# Substitutions in a nanobody against a tetratricopeptide repeat protein

How can one binder cover greasy side chains while satisfying the charged and polar groups among them? That is the problem posed by this largely helical site on a tetratricopeptide repeat protein from Pseudomonas viridiflava. All structures and binding outcomes here come from computer prediction, not from measurement.

Target sequence: AQWFSKAAEQGHAKAQRQLAILYYKGNGVGANDQQAFIWASKAGAQGDAEALTLLGTLNFRGKGTPANPQNAVKLLTQAANAGDGLAFEMLGAANLHGTGIPKDVPTALRWYT

Starting nanobody: DVQLVESGGGVVQPGGSLRLSCVASGYTSGIQLIGWYRQAPGKEREKVAHIFSEGVTVYADSAKGRFTISRDESKNTVYLQMNSLRPEDTAAYYCRAVDFDRFSQYWGQGTLVTVSS

Backbone model:
Amino acid sequence: AQWFSKAAEQGHAKAQRQLAILYYKGNGVGANDQQAFIWASKAGAQGDAEALTLLGTLNFRGKGTPANPQNAVKLLTQAANAGDGLAFEMLGAANLHGTGIPKDVPTALRWYT
Amino acid sequence: DVQLVESGGGVVQPGGSLRLSCVASGYTSGIQLIGWYRQAPGKEREKVAHIFSEGVTVYADSAKGRFTISRDESKNTVYLQMNSLRPEDTAAYYCRAVDFDRFSQYWGQGTLVTVSS
């Protein structure tokens, strides 16, 4: 955690993303949704795909930020376009459930593949 | 945490069939996507088939028409029925489960499938 903290403060996107994940899961630090949101936002602003996926997750569930399913879908679309496979799967689930986007089974299947 | 245990692998001749099982235990109520990957020696792990919690299935092109994914919720078990097996299906088959809300994915230890004449 301390090593990621130093690199994250220096602006390294991968370190910021890893720190965000640590705070989200509570691995080696106490879980802290606000800190997860802050660090995921910083890494996402630099285009880190996994950080954008985490930020989308935070927006779906209102963790560290008020719940906003529409914004979550926007963030996941950015993450998917940046190449994060989990974002594709989450968009597929959102289309199947109609969460933050109209239900659309054919589109959901396309995201997954 | 979620634990996944695969079984059902073995040696089979081309054209044969196998059914793989993946038993999930632990905190399984949050799993939204579960399915199978495979990895042949010297190759990257690739998707095979997956099923969403609401029952929708997705297949890789290599699996369509030959493999069927299904689940038994009462046993927390996901199955992969593999028919018309070919030598190129030889691989370690891994179960993967995803809990999107926990930002977590889980892998089994794998079960080996060998298709040889």

Residues are numbered sequentially along each chain, without an antibody numbering scheme. Each round alters the best design so far and is compared with it.

## Round 1: p.Phe103Ser

Can serine stand in for this CDR3 ring? Predicted binding is far weaker, and the phenylalanine stays. It lies against the target's Ile21, Tyr24, Thr53, Leu54 and Leu86, with a backbone hydrogen bond to Lys25. With serine, the nanobody cannot be placed reliably, probably because so small a side chain leaves this largely nonpolar patch uncovered.

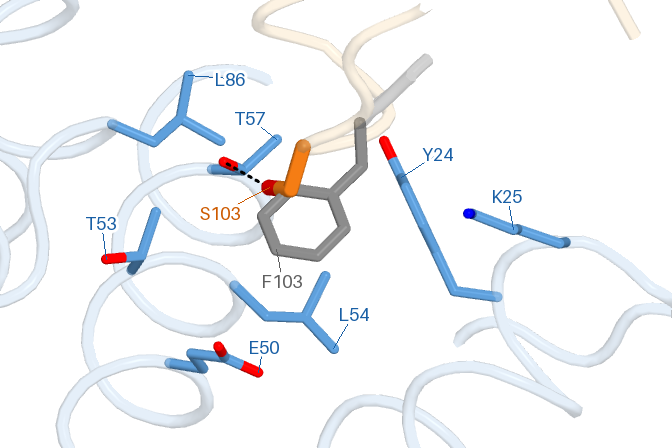
Binder p.Phe103Ser near target Tyr24, Thr53, Leu54 and Leu86, with the old side chain gray, the new one orange and target residues blue. The close-ups each come from a single predicted structure, whose polar contacts are dashed; only those that persist from model to model count as bonds in the text.

## Round 2: p.Phe52Tyr

What does a hydroxyl do on this CDR2 ring? The modelled interaction gets stronger, and tyrosine is carried forward. It keeps phenylalanine's contacts with target Ala93, Leu96 and Tyr112, reaches Gly92, and hydrogen-bonds to the backbone of Glu89. That bond plausibly outweighs the one lost between binder Lys47 and the target's Tyr112 backbone.

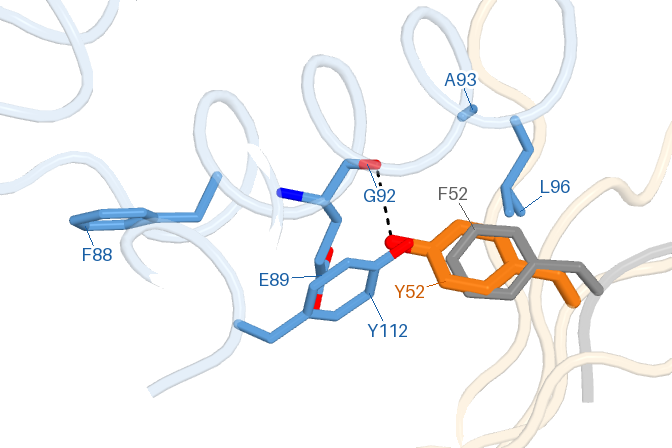
Binder p.Phe52Tyr with target Glu89, Gly92, Ala93, Leu96 and Tyr112.

## Round 3: p.Glu54Gln

Does this CDR2 position need its charge? Predicted binding is about the same, so glutamate remains. Both side chains rest against target His97 and hydrogen-bond to it, suggesting that a polar partner is enough. Elsewhere, binder Phe100 loses touch with target Ala93, and binder Phe103 with target Glu50.

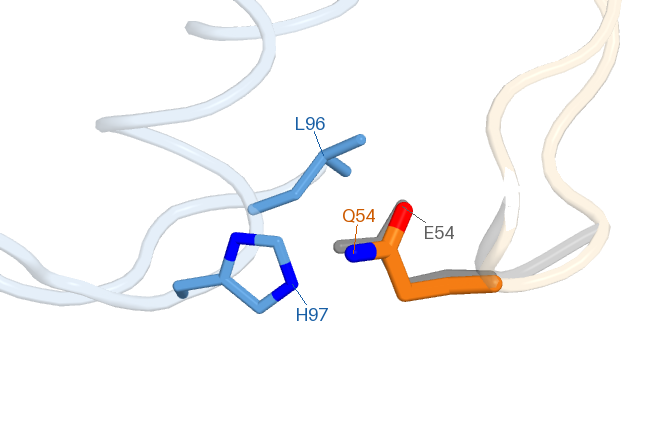
Binder p.Glu54Gln beside target Leu96 and His97.

## Round 4: p.Leu33Lys

What happens with a positive charge here in CDR1? The modelled interaction becomes much weaker, and leucine stays. Leucine leans on target Glu89, so lysine might seem a natural partner, yet it yields no dependable binding arrangement. The spot may suit a nonpolar side chain, since binder Arg96 already pairs with that glutamate.

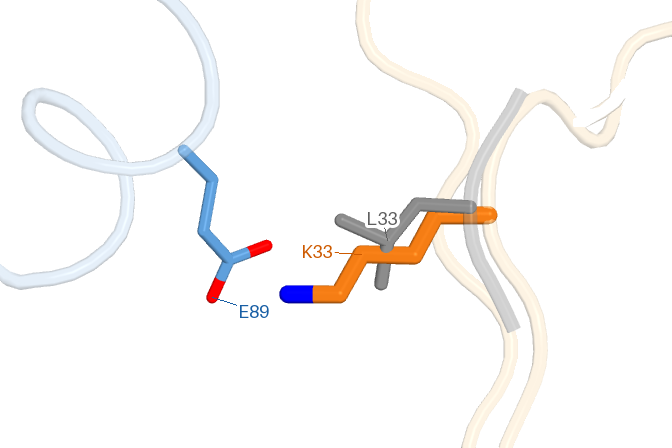
Binder p.Leu33Lys next to target Glu89.

## Round 5: p.Arg96Lys

Are two positive side chains interchangeable in CDR3? Lysine makes predicted binding far weaker and is dropped. Binder Arg96 forms a salt bridge with target Glu89, whereas the lysine variant has no trustworthy placement. Charge alone seems insufficient: arginine's reach and flat, hydrogen-bonding tip may matter too.

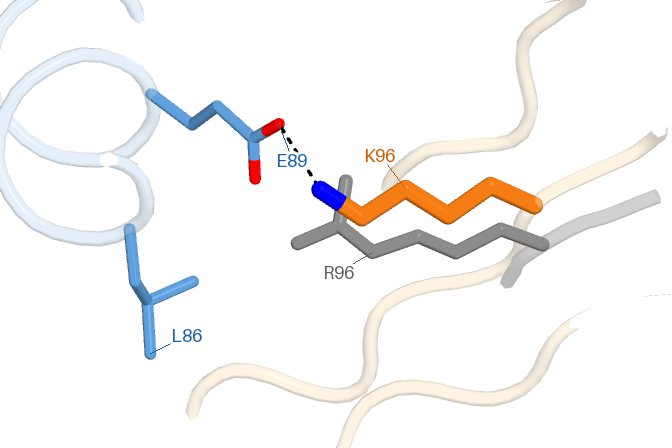
Binder p.Arg96Lys near target Leu86 and Glu89.

## Round 6: p.Phe100Tyr

How does a hydroxyl fare on this CDR3 ring? Predicted binding is much weaker, so phenylalanine is retained. It nestles among target Leu86, Glu89, Met90 and Ala93, while tyrosine leaves the complex uncertain. A close-fitting, mostly nonpolar niche may offer the hydroxyl neither room nor a partner.

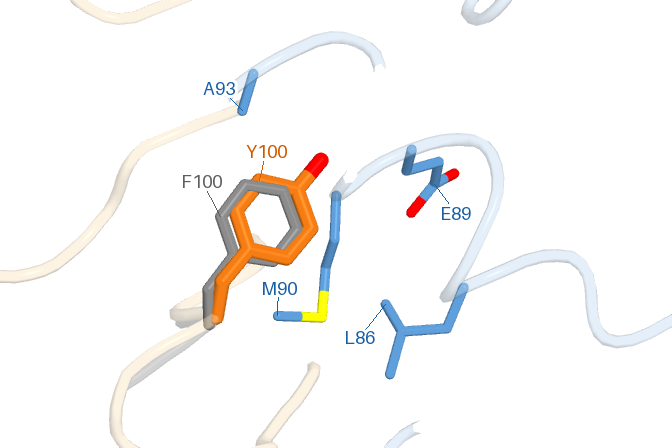
Binder p.Phe100Tyr among target Leu86, Glu89, Met90 and Ala93.

## Round 7: p.Phe100Gly and p.Ser104Thr

What follows from removing that ring while adding a methyl group further along CDR3? The modelled interaction gets far weaker, and neither substitution is kept. Beforehand, binder Phe100 fills its niche and Ser104 only grazes target Lys25; afterwards, no reliable arrangement emerges. Losing the ring is a plausible cause, but this round cannot separate the two changes.

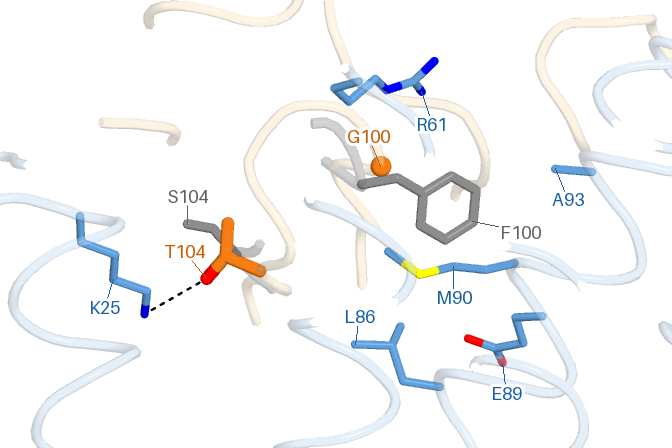
Binder p.Phe100Gly and p.Ser104Thr with target Lys25, Leu86, Glu89, Met90 and Ala93.

## Round 8: p.Asp101Asn

What if this CDR3 acid becomes an amide? Predicted binding is stronger, and asparagine joins the best design so far. Aspartate has a salt bridge with target Arg61 and a backbone hydrogen bond to Tyr24. Asparagine gives up the salt bridge but rests against Arg61 and makes backbone hydrogen bonds to both residues. Perhaps the neutral group fits more closely and sheds water more easily.

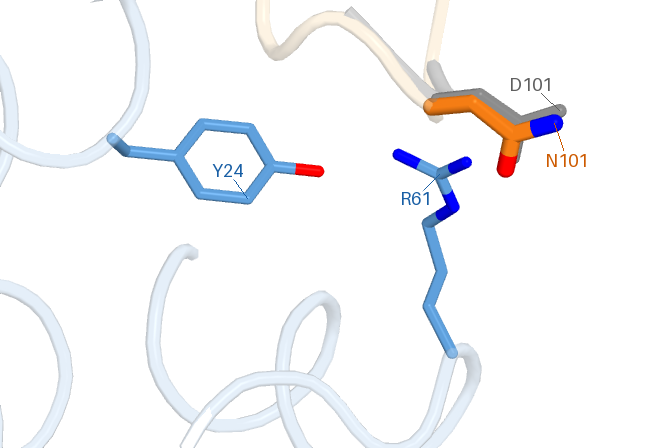
Binder p.Asp101Asn with target Tyr24 and Arg61.

## Round 9: p.Ser104Thr

What does threonine do on its own? The modelled interaction is essentially unchanged, so serine stays. A glancing contact with target Lys25 becomes a hydrogen bond, while binder Tyr52 loses contact with target Tyr112. This tolerance points to the missing ring as the likelier cause in round 7.

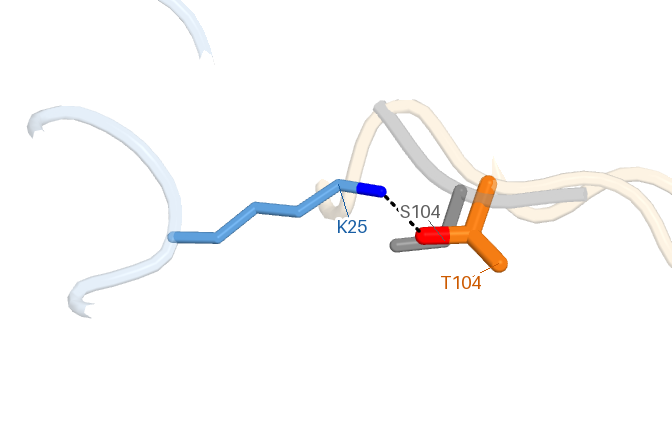
Binder p.Ser104Thr beside target Lys25.

## Round 10: p.Gln32Ser and p.Ser53Lys

How does this pair in CDR1 and CDR2 fare? Together they make predicted binding stronger, and both are carried forward. Neither position touches the target steadily before or after, and binder Tyr52 loses its contact with target Tyr112. The contacts do not explain the gain, and neither substitution can be credited alone.

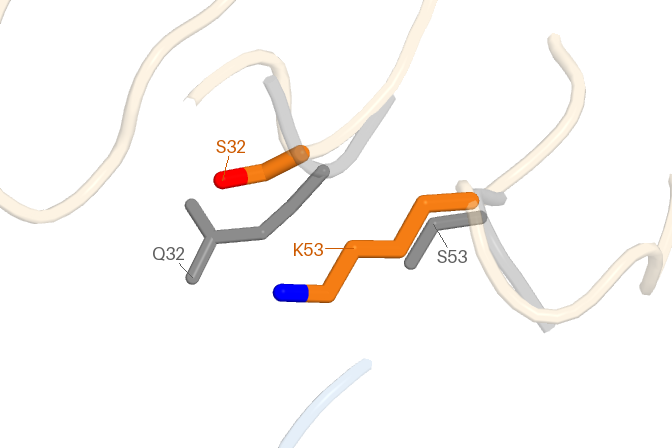
Binder p.Gln32Ser and p.Ser53Lys, with no target residue near enough to draw.

## Round 11: p.Ser104Thr

Does threonine behave differently in the updated design? Predicted binding again holds about level, and serine remains. Serine now hydrogen-bonds to target Lys25 itself, as does threonine, so the extra methyl appears to add little.

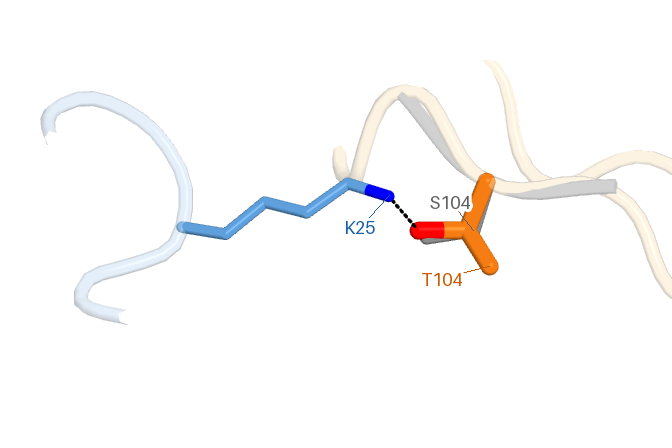
Binder p.Ser104Thr with target Lys25.

## Round 12: p.Val98Asn

What does a polar side chain do at this CDR3 position? The modelled interaction gets much weaker, and valine is kept. Valine brushes target Leu86 and Glu89. Asparagine gains a hydrogen bond to Glu89, but binder Phe103 loses contact with target Met90. The amide may disturb the loop's fit by more than its new bond repays.

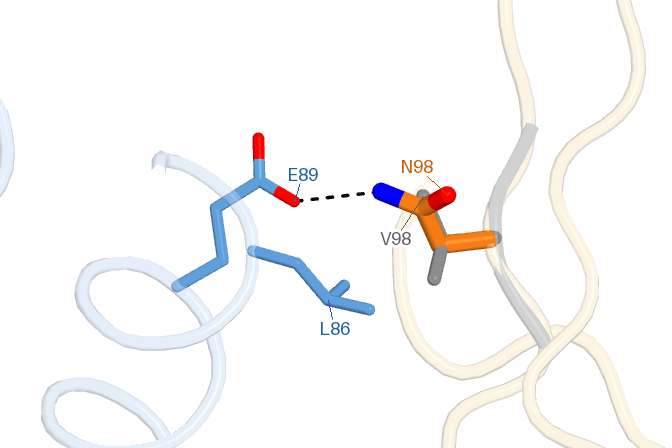
Binder p.Val98Asn near target Leu86 and Glu89.

## Round 13: p.Leu33Ala

Is a smaller nonpolar side chain enough in CDR1? Predicted binding is weaker, so leucine stays. Alanine scarcely reaches target Glu89, and binder Lys47 loses its salt bridge to that residue. Binder Tyr52 trades its bond to the Glu89 backbone and its Gly92 contact for another hydrogen bond to Glu89 and contacts with Glu89 and Tyr112. Taken with round 4, this suggests that uncharged bulk helps organize the surroundings of the glutamate.

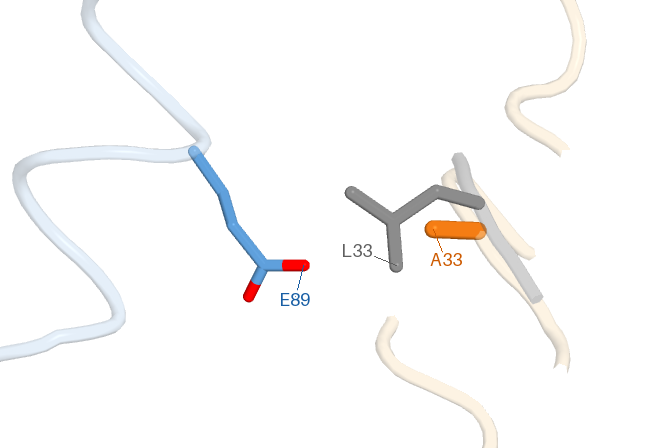
Binder p.Leu33Ala beside target Glu89.

## Round 14: p.Thr57Gly

What happens when this CDR2 side chain is removed? The modelled interaction gets stronger, and glycine is adopted. Both residues only skim target Leu109, so contacts offer no explanation. Glycine's backbone freedom may help the loop settle.

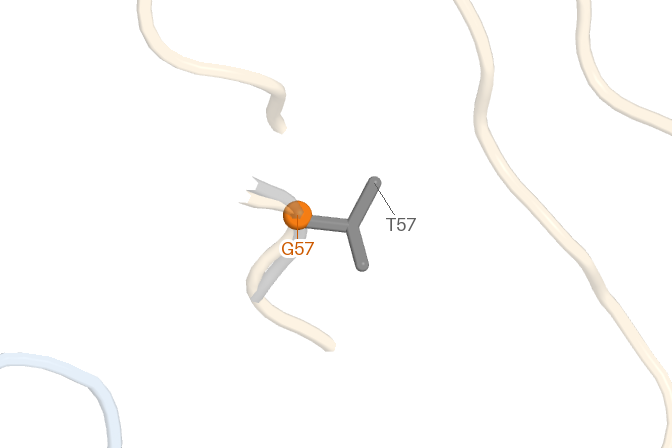
Binder p.Thr57Gly, with no target residue close enough to be shown.

## Round 15: p.Tyr59Arg and p.Arg96Ser

Can the nanobody gain an arginine in CDR2 and give one up in CDR3? Predicted binding is far weaker, and both substitutions are discarded. Binder Tyr59 lightly touches target Tyr112, and Arg96 pairs with target Glu89; the variant cannot be positioned with any certainty. Loss of the salt bridge would fit round 5, though neither change is isolated here.

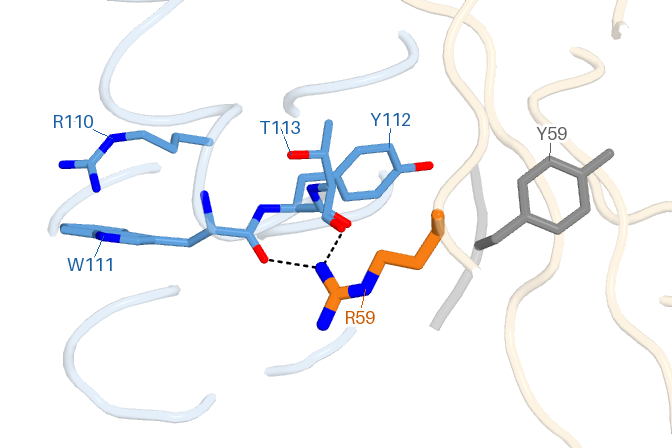
Binder p.Tyr59Arg near target Arg110, Trp111, Tyr112 and Thr113.

## Round 16: p.Phe100Leu

Can an aliphatic side chain replace this CDR3 ring? The modelled interaction becomes far weaker, and phenylalanine stays. Leucine keeps the contacts with target Leu86 and Met90 but loses Glu89 and Ala93. Together with the tyrosine and glycine variants, this suggests that the niche needs phenylalanine's shape as well as its nonpolar character.

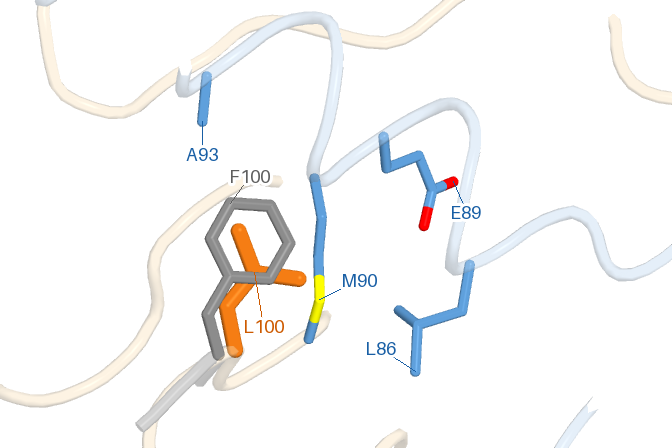
Binder p.Phe100Leu among target Leu86, Glu89, Met90 and Ala93.

## The resulting design

The best design overall comes from round 14 and carries p.Gln32Ser, p.Phe52Tyr, p.Ser53Lys, p.Thr57Gly and p.Asp101Asn. Its predicted binding is far stronger than the starting nanobody's, and its interface is modelled with confidence.

Final sequence: DVQLVESGGGVVQPGGSLRLSCVASGYTSGISLIGWYRQAPGKEREKVAHIYKEGVGVYADSAKGRFTISRDESKNTVYLQMNSLRPEDTAAYYCRAVDFNRFSQYWGQGTLVTVSS

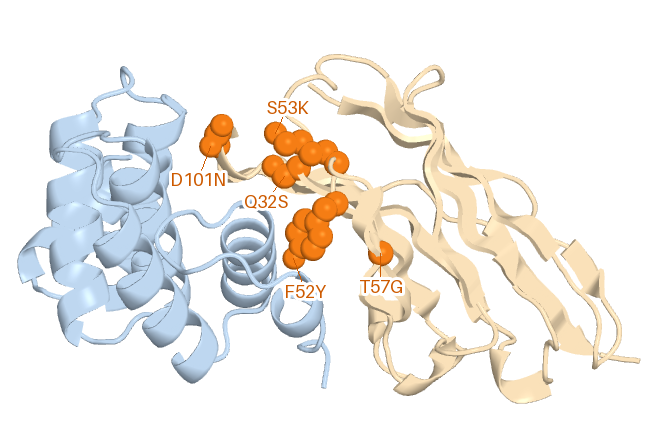
The whole final complex, with the target pale blue, the binder pale orange and side chains that differ from the start as orange spheres.

## What this target wants from a binder

The predictions favor phenylalanines at binder positions 100 and 103, the first against target Leu86, Glu89, Met90 and Ala93, the second over the patch around Ile21, Tyr24 and Leu54. Around target Glu89, they favor arginine at binder position 96 for a salt bridge, leucine at 33 for uncharged bulk, and tyrosine at 52 for a hydrogen bond to the target backbone.

Neutral asparagine at binder position 101 is preferred to aspartate beside target Arg61. Glutamate or glutamine serves at 54, facing target His97, and serine or threonine at 104, facing Lys25. Glycine at 57 and the pairing of Ser32 with Lys53 are favored for reasons the contacts leave open.

The predictions argue against shrinking either phenylalanine, adding a hydroxyl at binder position 100, replacing Arg96 even with lysine, shortening or charging Leu33, and putting an amide at 98. An extra polar contact appears worthwhile only when the fit around it survives.